# Designing a minibinder against a mycobacterial DUF732 protein

The target is a DUF732 domain-containing protein from Mycobacterium sp. 1465703.0.

Target sequence: MEYVYDVMVRRHYNFANPDEAVKYGYGICDNLRGNASYAQIMGDVKRDVMPNDEFAANYLVSYAVNLLCPAQIWQLRNSAAGYQPPAQ

Starting minibinder: MSKLEKLIAEIKEKLAEAEKKPGGIDKTIINELKPLLIRIQASFSNVQVTTIAQSMLIILDAGENNPGSVKISDLKKLLAELEEAEASQ

Predicted starting complex, target first:
């Protein structure tokens, strides 16, 4: 699966194994379908995977939505409008 | 020169202009960059290309009302990856 290769091999995100990476990625999709905003998803990713790294978190979210649930790309982007990263 | 190469070159010029400004990226530059990235998403099916463009668009969307929050360095890193993806097609 291209998603697993991109997040575990190319980007070295800290997933224990491919199944955990896949579950997490579809978890982002499920939350988005449940009306979670970009801000909420970013907060979750920074807590779960990479604290205080806005760039890496955004890139993981982008990979998950584009590869696992592309129908929701516009929903993700619309909820990003006006997002302000936490200070520090 | 390919359509993707031309779009990447235009984005690169816009980021270079933004780097010369004391205030960095502003709303004018954001509004000029978005159409180029949307055109990339609409014109190409390569997943690396479209994922990189999406990540850049999200950064620009987040900076719509706070352009000073946009890190040019993040956009430049993504542009370098877009150039790599283009060269690999």
């Amino acid at each position: 699966m291209e998603y697993v290769y991109d997040v575990m091999v190319r980007r070295h995100y800290n997933f224990a194994n491919p199944d955990e990476a896949v579950k997490y990625g579809y978890g982002i999709c499920d939350n988005l379908r449940g009306n979670a905003s970009y801000a909420q998803i970013m907060g979750d990713v920074k807590r779960d995977v990479m604290p205080n790294d806005e760039f890496a978190a955004n890139y993981l979210v982008s990979y998950a939505v584009n590869l696992l649930c592309p129908a929701q790309i516009w929903q993700l982007r619309n909820s990003a409008a006006g997002y302000q990263p936490p200070a520090q | 020169m390919s359509k993707l190469e031309k779009l990447i070159a235009e984005i690169k010029e816009k980021l270079a202009e933004a780097e010369k400004k004391p205030g960095g990226i502003d709303k004018t530059i954001i509004n000029e960059l978005k159409p180029l990235l949307i055109r990339i998403q609409a014109s190409f099916s390569n997943v690396q290309v479209t994922t990189i463009a999406q990540s850049m668009l999200i950064i620009l969307d987040a900076g719509e009302n706070n352009p000073g929050s946009v890190k040019i360095s993040d956009l430049k890193k993504l542009l370098a990856e877009l150039e790599e993806a283009e060269a690999s097609q």

Nothing here comes from an experiment: all structures and effects on binding are computational predictions.

## Along binder helix 3

The first candidate, p.Ser55Arg, is likely a major setback compared with the starting design. The binder's Ser55 hydrogen bonds to target Asn58 through both its backbone and its side chain. With arginine there, no reliable complex is predicted, probably because such a close approach leaves no room for a long, charged side chain. The starting design remains the best design so far and the basis for the next candidate.

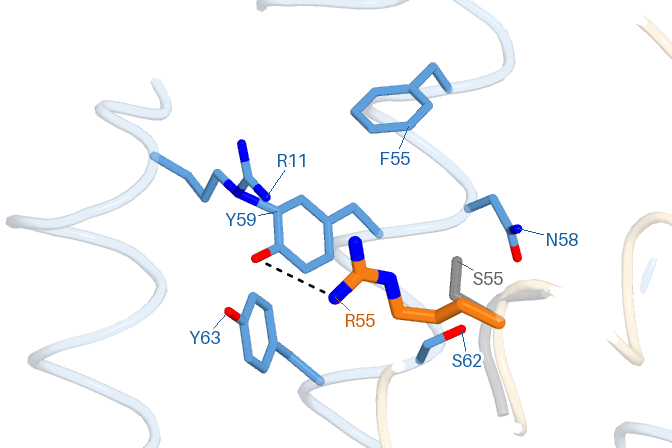
Close-up of p.Ser55Arg near target Phe55, Asn58, Tyr59 and Ser62, with the old side chain gray, the new one orange and target residues blue. Dashes in these pictures mark polar contacts in a single prediction; some don't hold up in repeat predictions, and the text doesn't count them.

Relative to the best design so far, p.Glu64Met seems to leave predicted complex formation unaffected. The binder's Glu64 only grazes target Ala81, and methionine finds no lasting contact. A hydrophobic side chain presumably gains nothing without a surface to cover, and the substitution is not kept.

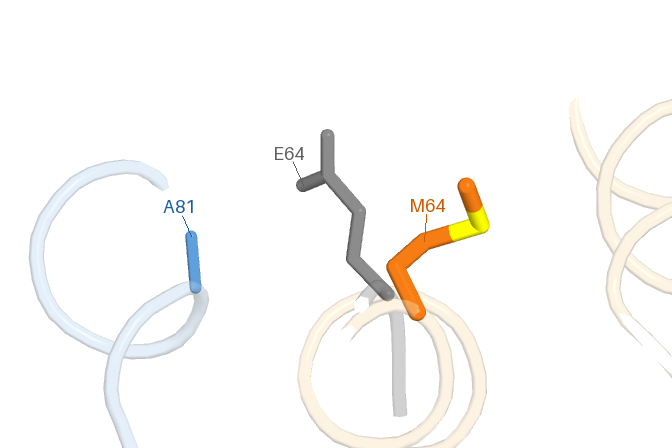
Position 64 with p.Glu64Met, beside target Ala81.

For p.Leu57Tyr, the computed verdict is strongly destabilizing for binding. The binder's Leu57 rests against target Arg77, whereas the tyrosine candidate has no dependable placement on the target. Aromatic rings often stack well on arginine, but this one may be too bulky for the space. Leucine stays.

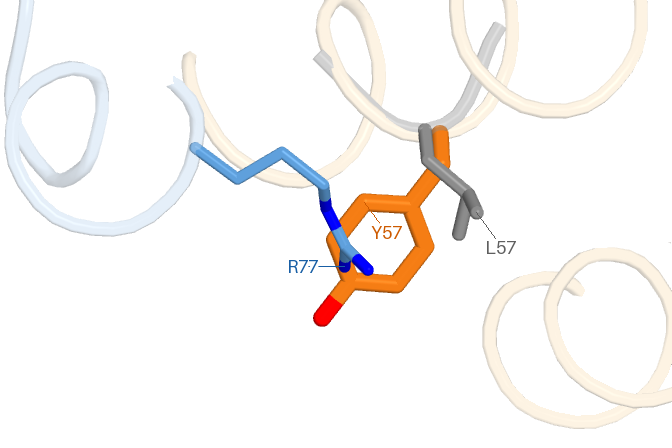
The p.Leu57Tyr candidate laid onto the earlier design's pose, near target Arg77.

The binding outlook for p.Leu57Ala is likely neutral. Alanine only brushes target Arg77, where leucine packed against it. Binder Ala62 gains a backbone-to-backbone hydrogen bond with target Gly82, while binder Ile58 leaves target Asn58 and binder Glu81 loses its hold on target Tyr59. Position 57 apparently accepts shrinking more readily than growing, but with no net gain the substitution is dropped.

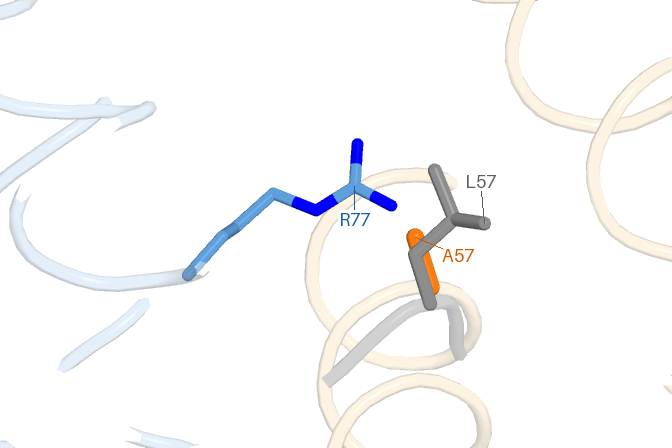
Close-up of p.Leu57Ala and target Arg77.

The substitution p.Ile58Thr is likely a large step backward. The binder's Ile58 nestles against target Tyr38, Asn58 and Leu76, and with threonine the complex cannot be modelled with confidence. Threonine keeps the branched shape but is shorter and carries a hydroxyl, which plausibly suits this largely hydrophobic patch poorly. Isoleucine is retained.

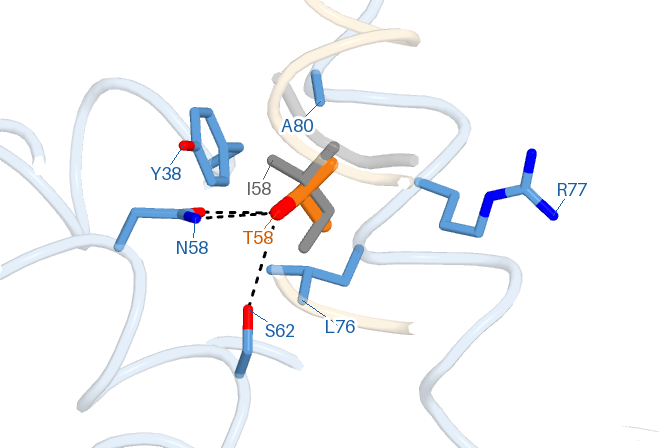
The p.Ile58Thr site among target Tyr38, Asn58, Leu76 and Arg77.

Together, p.Ser55Tyr, p.Ile58Trp and p.Lys77Leu seem to strongly disfavor complex formation in the prediction. They replace the binder's hydrogen-bonding serine, the isoleucine against target Tyr38 and Leu76, and a helix 4 lysine lying on target Phe55. No convincing binding mode emerges. The large rings could crowd the interface, though the blame cannot be assigned to any one substitution, and none is kept.

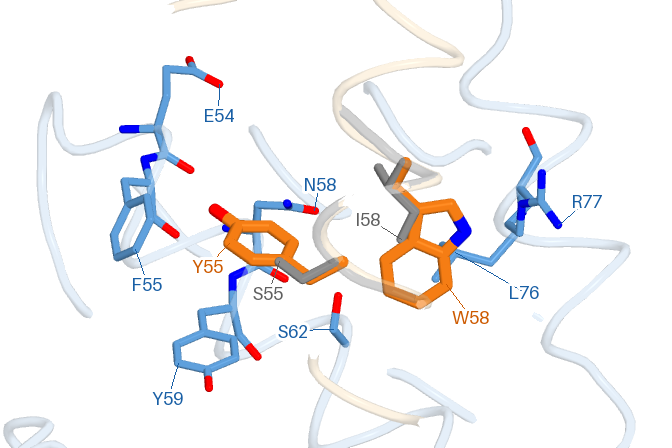
Substitutions p.Ile58Trp and p.Ser55Tyr laid onto the earlier design's pose, near target Phe55, Asn58, Tyr59 and Leu76.

With p.Glu64Arg, the predicted verdict is neutral for binding. Arginine, like methionine, makes no persistent contact in place of glutamate's faint one with target Ala81. Contacts shift elsewhere: binder Thr51 picks up target Tyr59, for example, while binder Leu78 loses it. Since even reversing the charge does so little, position 64 probably lies outside the working interface. Glutamate stays.

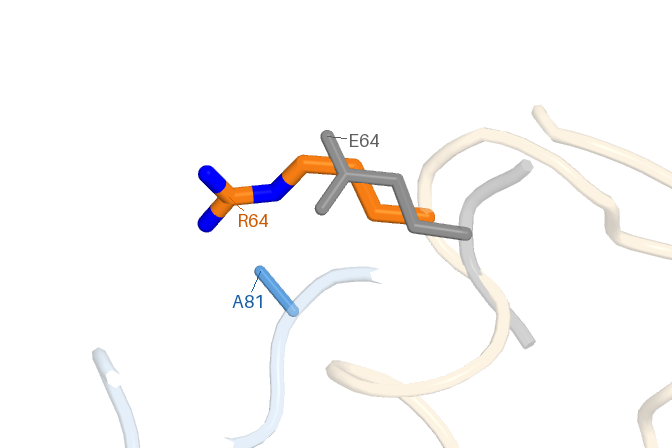
Close-up of p.Glu64Arg with target Ala81.

For p.Gln48Trp, p.Ile58Thr and p.Ile59Glu combined, the binding outlook is likely very negative, and the model settles on no reliable arrangement. The binder gives up Gln48, which hydrogen bonds to target Asp6 and Tyr63, and acquires a charge at position 59, at the edge of target Asn58. Because p.Ile58Thr is already very damaging alone, this says little about the other two. All are discarded.

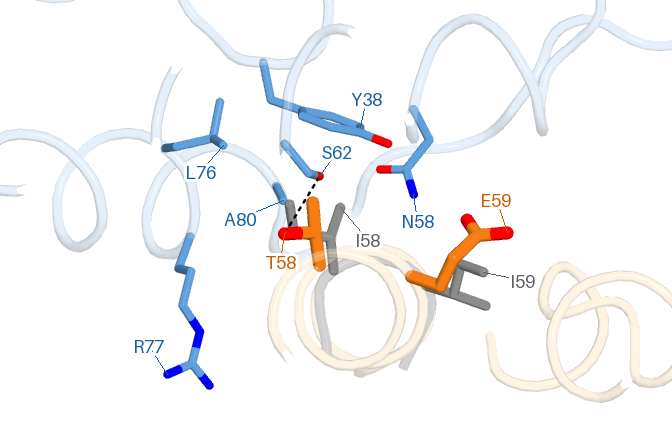
Substitutions p.Ile58Thr and p.Ile59Glu near target Tyr38, Asn58, Ser62 and Leu76.

The next candidate, p.Ala62Asp, is likely a setback. The binder's Ala62 sits against Tyr83 in a target loop, and the aspartate version yields no trustworthy complex. A methyl group suits an aromatic neighbor, whereas a carboxylate would probably have to shed water with little in return. The starting design is still the best design so far.

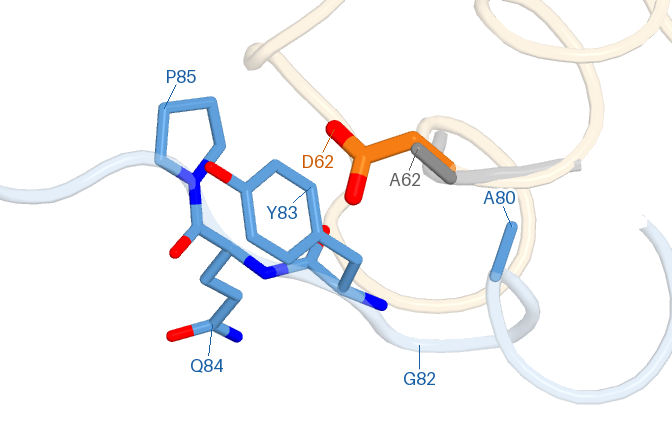
The p.Ala62Asp candidate laid onto the earlier design's pose, beside target Gly82, Tyr83, Gln84 and Pro85.

## Binder helix 4 and its neighbors

Relative to the best design so far, p.Leu78Tyr seems to strongly favor predicted complex formation. The binder's Leu78 packs against target Phe55 and Tyr59. Tyrosine preserves that packing and adds hydrogen bonds to the backbone of both residues and to target Asn58. Elsewhere, binder Thr51 gains contact with target Tyr59, and binder Ile58 loses target Asn58. The likely explanation is that the ring suits its aromatic neighbors while the hydroxyl reaches polar groups that leucine cannot use. This becomes the best design so far.

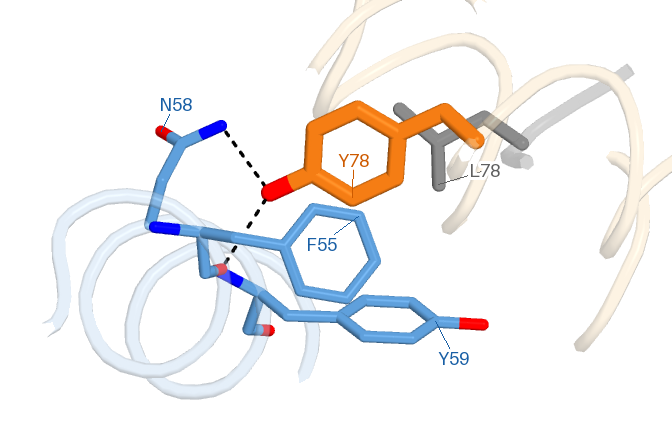
Close-up of p.Leu78Tyr with target Phe55, Asn58 and Tyr59.

For p.Val47Lys, p.Ile58Val and p.Ser69Ala, added to that design, the computed verdict is stabilizing for binding. Binder position 47 trades valine's contact with target Leu67 for lysine packing on target Glu2, a compatible charge although no salt bridge is seen. Binder Val58 keeps target Tyr38 but lets go of Leu76. In a binder loop, Ala69 only skims target Tyr83 and Pro85, where serine packed on Pro85. Binder Gln54 also leaves target Arg77.

These contacts do not clearly explain the gain, and no substitution can be credited alone. Still, valine is tolerated here while the similarly shaped threonine is very costly in the starting design, which suggests that position 58 needs to be nonpolar. All three carry forward into the new best design so far.

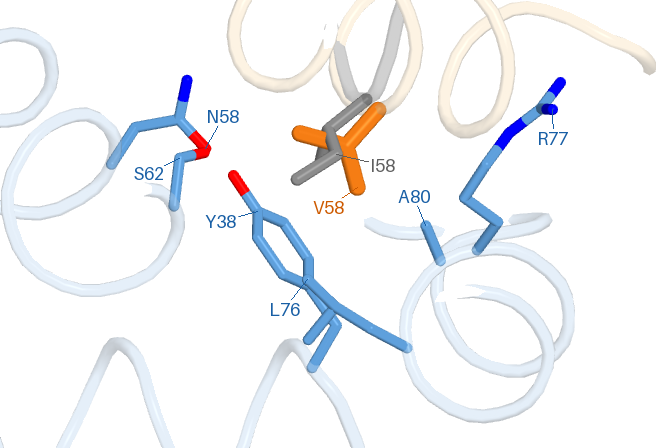
The p.Ile58Val site with target Tyr38, Asn58, Leu76 and Arg77.

The binding outlook for p.Lys77Glu is likely strongly negative. Like the binder's lysine, glutamate lies on target Phe55, and it adds a salt bridge to target Arg11. However, binder Lys47 loses target Glu2 and binder Gln48 loses its hydrogen bond to target Asp6. Binder Glu81 already pairs with that arginine, so another acid may add little while shifting the binder. Lysine stays.

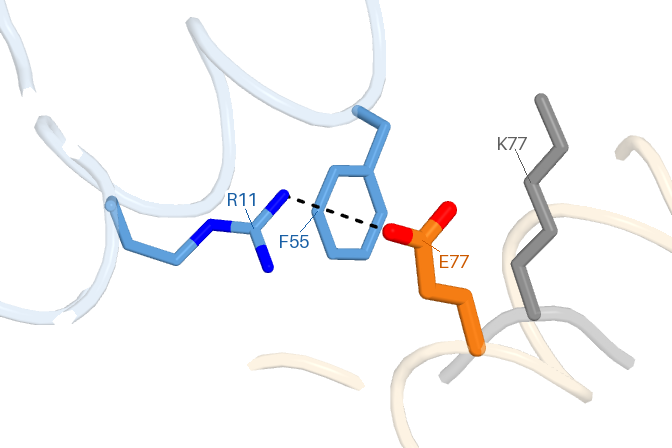
Close-up of p.Lys77Glu with target Arg11 and Phe55.

Combining p.Ile59Met, p.Ile72Leu and p.Lys77Glu is likely another large setback. Binder Met59 packs on target Phe55 and Asn58, more than isoleucine manages, and position 72 has no stable target contact with either residue. Binder Glu77 again pairs with target Arg11, while binder Gln48 loses its packing on target Arg10 and its hydrogen bond to Tyr63. The glutamate alone could account for the result, and its companions do not rescue it. None is kept.

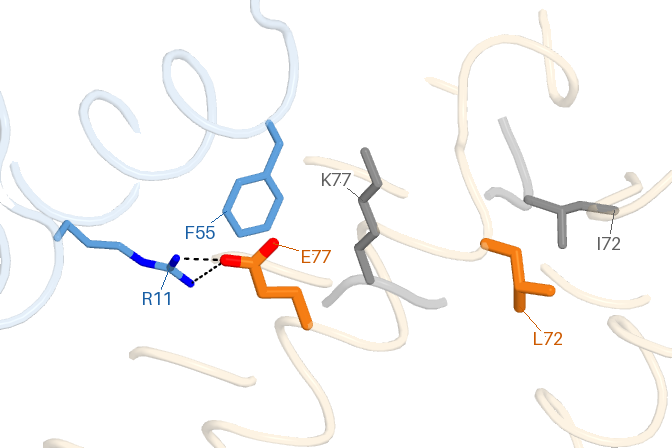
Substitutions p.Lys77Glu and p.Ile72Leu, with target Arg11 and Phe55.

## Binder helix 2, facing target Arg77

Against the best design so far, p.Ile38Asn is predicted to strongly disfavor complex formation. The binder's Ile38 hardly reaches target Arg77, and asparagine forms a hydrogen bond to it. Yet binder Lys47 comes away from target Glu2, and binder Gln48 from target Asp6 and Arg10. Removing a hydrophobic residue may disturb how the binder's helices sit, at a cost the new bond cannot repay. Isoleucine is retained.

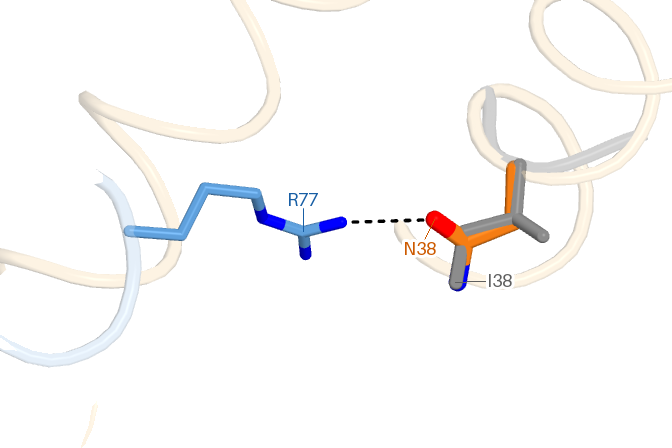
Close-up of p.Ile38Asn beside target Arg77.

## The binder face over target Asn58, Tyr59 and Asn66

For p.Gln48Glu, p.Thr51Gly and p.Tyr78His together, the predicted verdict is severely destabilizing, with no well-defined complex. Glutamate puts a negative charge where binder Gln48 hydrogen bonds to target Asp6. Glycine removes a side chain that touches target Tyr59, Ser62, Tyr63 and Asn66, and histidine lacks the reach of binder Tyr78. Any of these could hurt, their effects cannot be separated, and all are dropped.

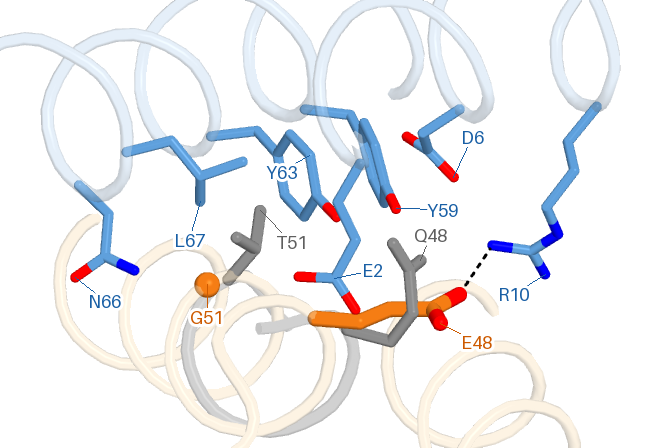
Substitutions p.Gln48Glu and p.Thr51Gly near target Asp6, Arg10, Tyr59, Tyr63 and Asn66.

With p.Ala62Lys, p.Ala69Ser and p.Tyr78Leu, the binding outlook is likely much worse. Binder Lys62 packs on target Tyr38 and forms a salt bridge with Glu54, replacing alanine's contact with Tyr83. The restored Ser69 has no consistent partner. Binder Leu78 still covers target Phe55 and Tyr59 but lacks tyrosine's hydrogen bonds, and binder Gln48 loses its own. Undoing the helpful tyrosine is a plausible cause, though this candidate does not isolate it. The set is rejected.

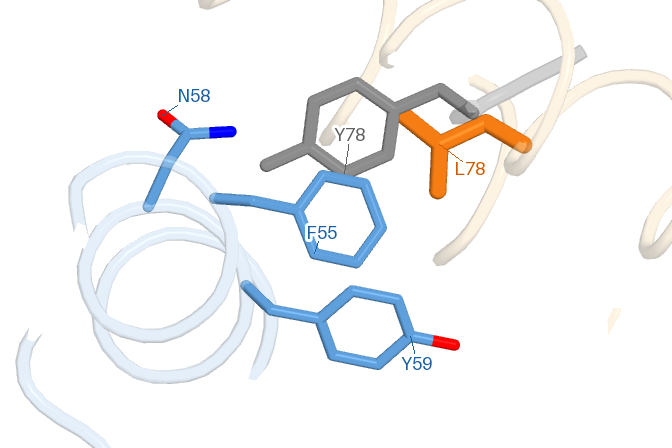
Close-up of p.Tyr78Leu with target Phe55, Asn58 and Tyr59.

The substitution p.Thr51Ser is likely a major setback. Serine keeps the hydrogen bond to target Asn66 and the contact with Tyr63, but no longer packs on Tyr59 or Ser62. Binder Ile52 also loses target Tyr59, and binder Gln48 loses its hydrogen bonds to target Asp6 and Tyr63. Threonine's methyl group apparently fills a space that helps seat this stretch of helix, so it stays.

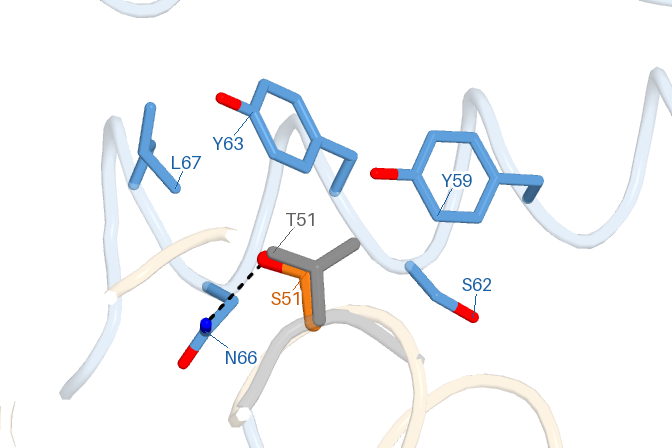
The p.Thr51Ser site with target Tyr59, Ser62, Tyr63 and Asn66.

Relative to the best design so far, p.Ile59Thr seems to disfavor predicted complex formation. The binder's Ile59 is only just in contact with target Asn58. Threonine hydrogen bonds to that residue, but binder Tyr78 loses its bond to the backbone of target Tyr59. The new hydroxyl may disturb a more valuable arrangement around the tyrosine, and it is not kept.

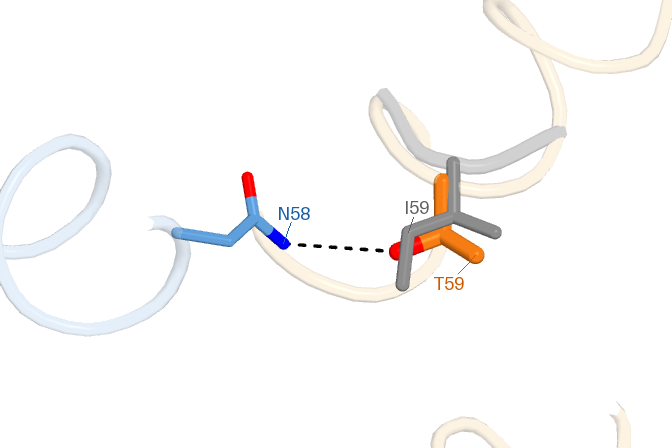
Close-up of p.Ile59Thr and target Asn58.

For p.Thr50Arg, the computed verdict is strongly destabilizing for binding. The binder's Thr50 hydrogen bonds to target Asn66, while arginine finds no steady partner. Binder Thr51 and Gln54 now pack on that asparagine, but binder Gln48 loses target Asp6 and Arg10. A short hydroxyl side chain probably positions the helix in a way the long, flexible arginine cannot. Threonine stays.

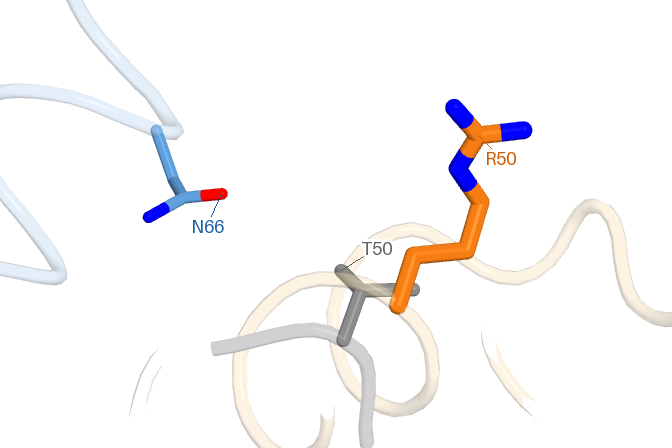
Close-up of p.Thr50Arg beside target Asn66.

## What this target wants from a binder

The best design overall carries p.Val47Lys, p.Ile58Val, p.Ser69Ala and p.Leu78Tyr. It is predicted to bind far better than the starting design, with a confidently modelled interface.

Final sequence: MSKLEKLIAEIKEKLAEAEKKPGGIDKTIINELKPLLIRIQASFSNKQVTTIAQSMLVILDAGENNPGAVKISDLKKYLAELEEAEASQ

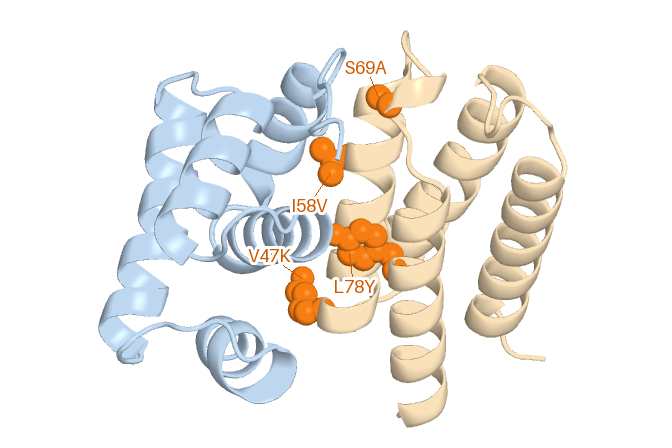
The whole final complex, with the target pale blue, the binder pale orange and side chains that differ from the start as orange spheres.

On binder helix 4, the predictions favor tyrosine at position 78, which combines packing on target Phe55 and Tyr59 with hydrogen bonding and gives the clearest single gain. They prefer lysine to glutamate at 77. Binder Asp74 on target Phe55, and binder Glu81 paired with target Arg11, complete this side, though neither is varied.

On helix 3, the predictions favor compact side chains: threonine at 50 and 51 for target Asn66, serine at 55 by target Asn58 and Ser62, valine or isoleucine at 58 against target Tyr38, and alanine at 62 against target Tyr83. Binder Gln48, which reaches target Asp6, Arg10 and Tyr63, looks worth preserving, since its contacts erode in many poorer candidates, although it is never changed alone. Binder Asp61, also untested, supplies a salt bridge to target Arg77. Lys47 and Ala69 are supported only as a package with Val58, and position 64 appears indifferent.

The predictions argue against arginine at binder positions 50 and 55, a bulky ring at 57, aspartate at 62, trimming Thr51, and polar replacements for the hydrophobic residues at 38, 58 and 59. They favor a new hydrogen bond or salt bridge only when the existing network survives: those added at 38, 59 and 77 all come with lost contacts elsewhere and weaker predicted binding.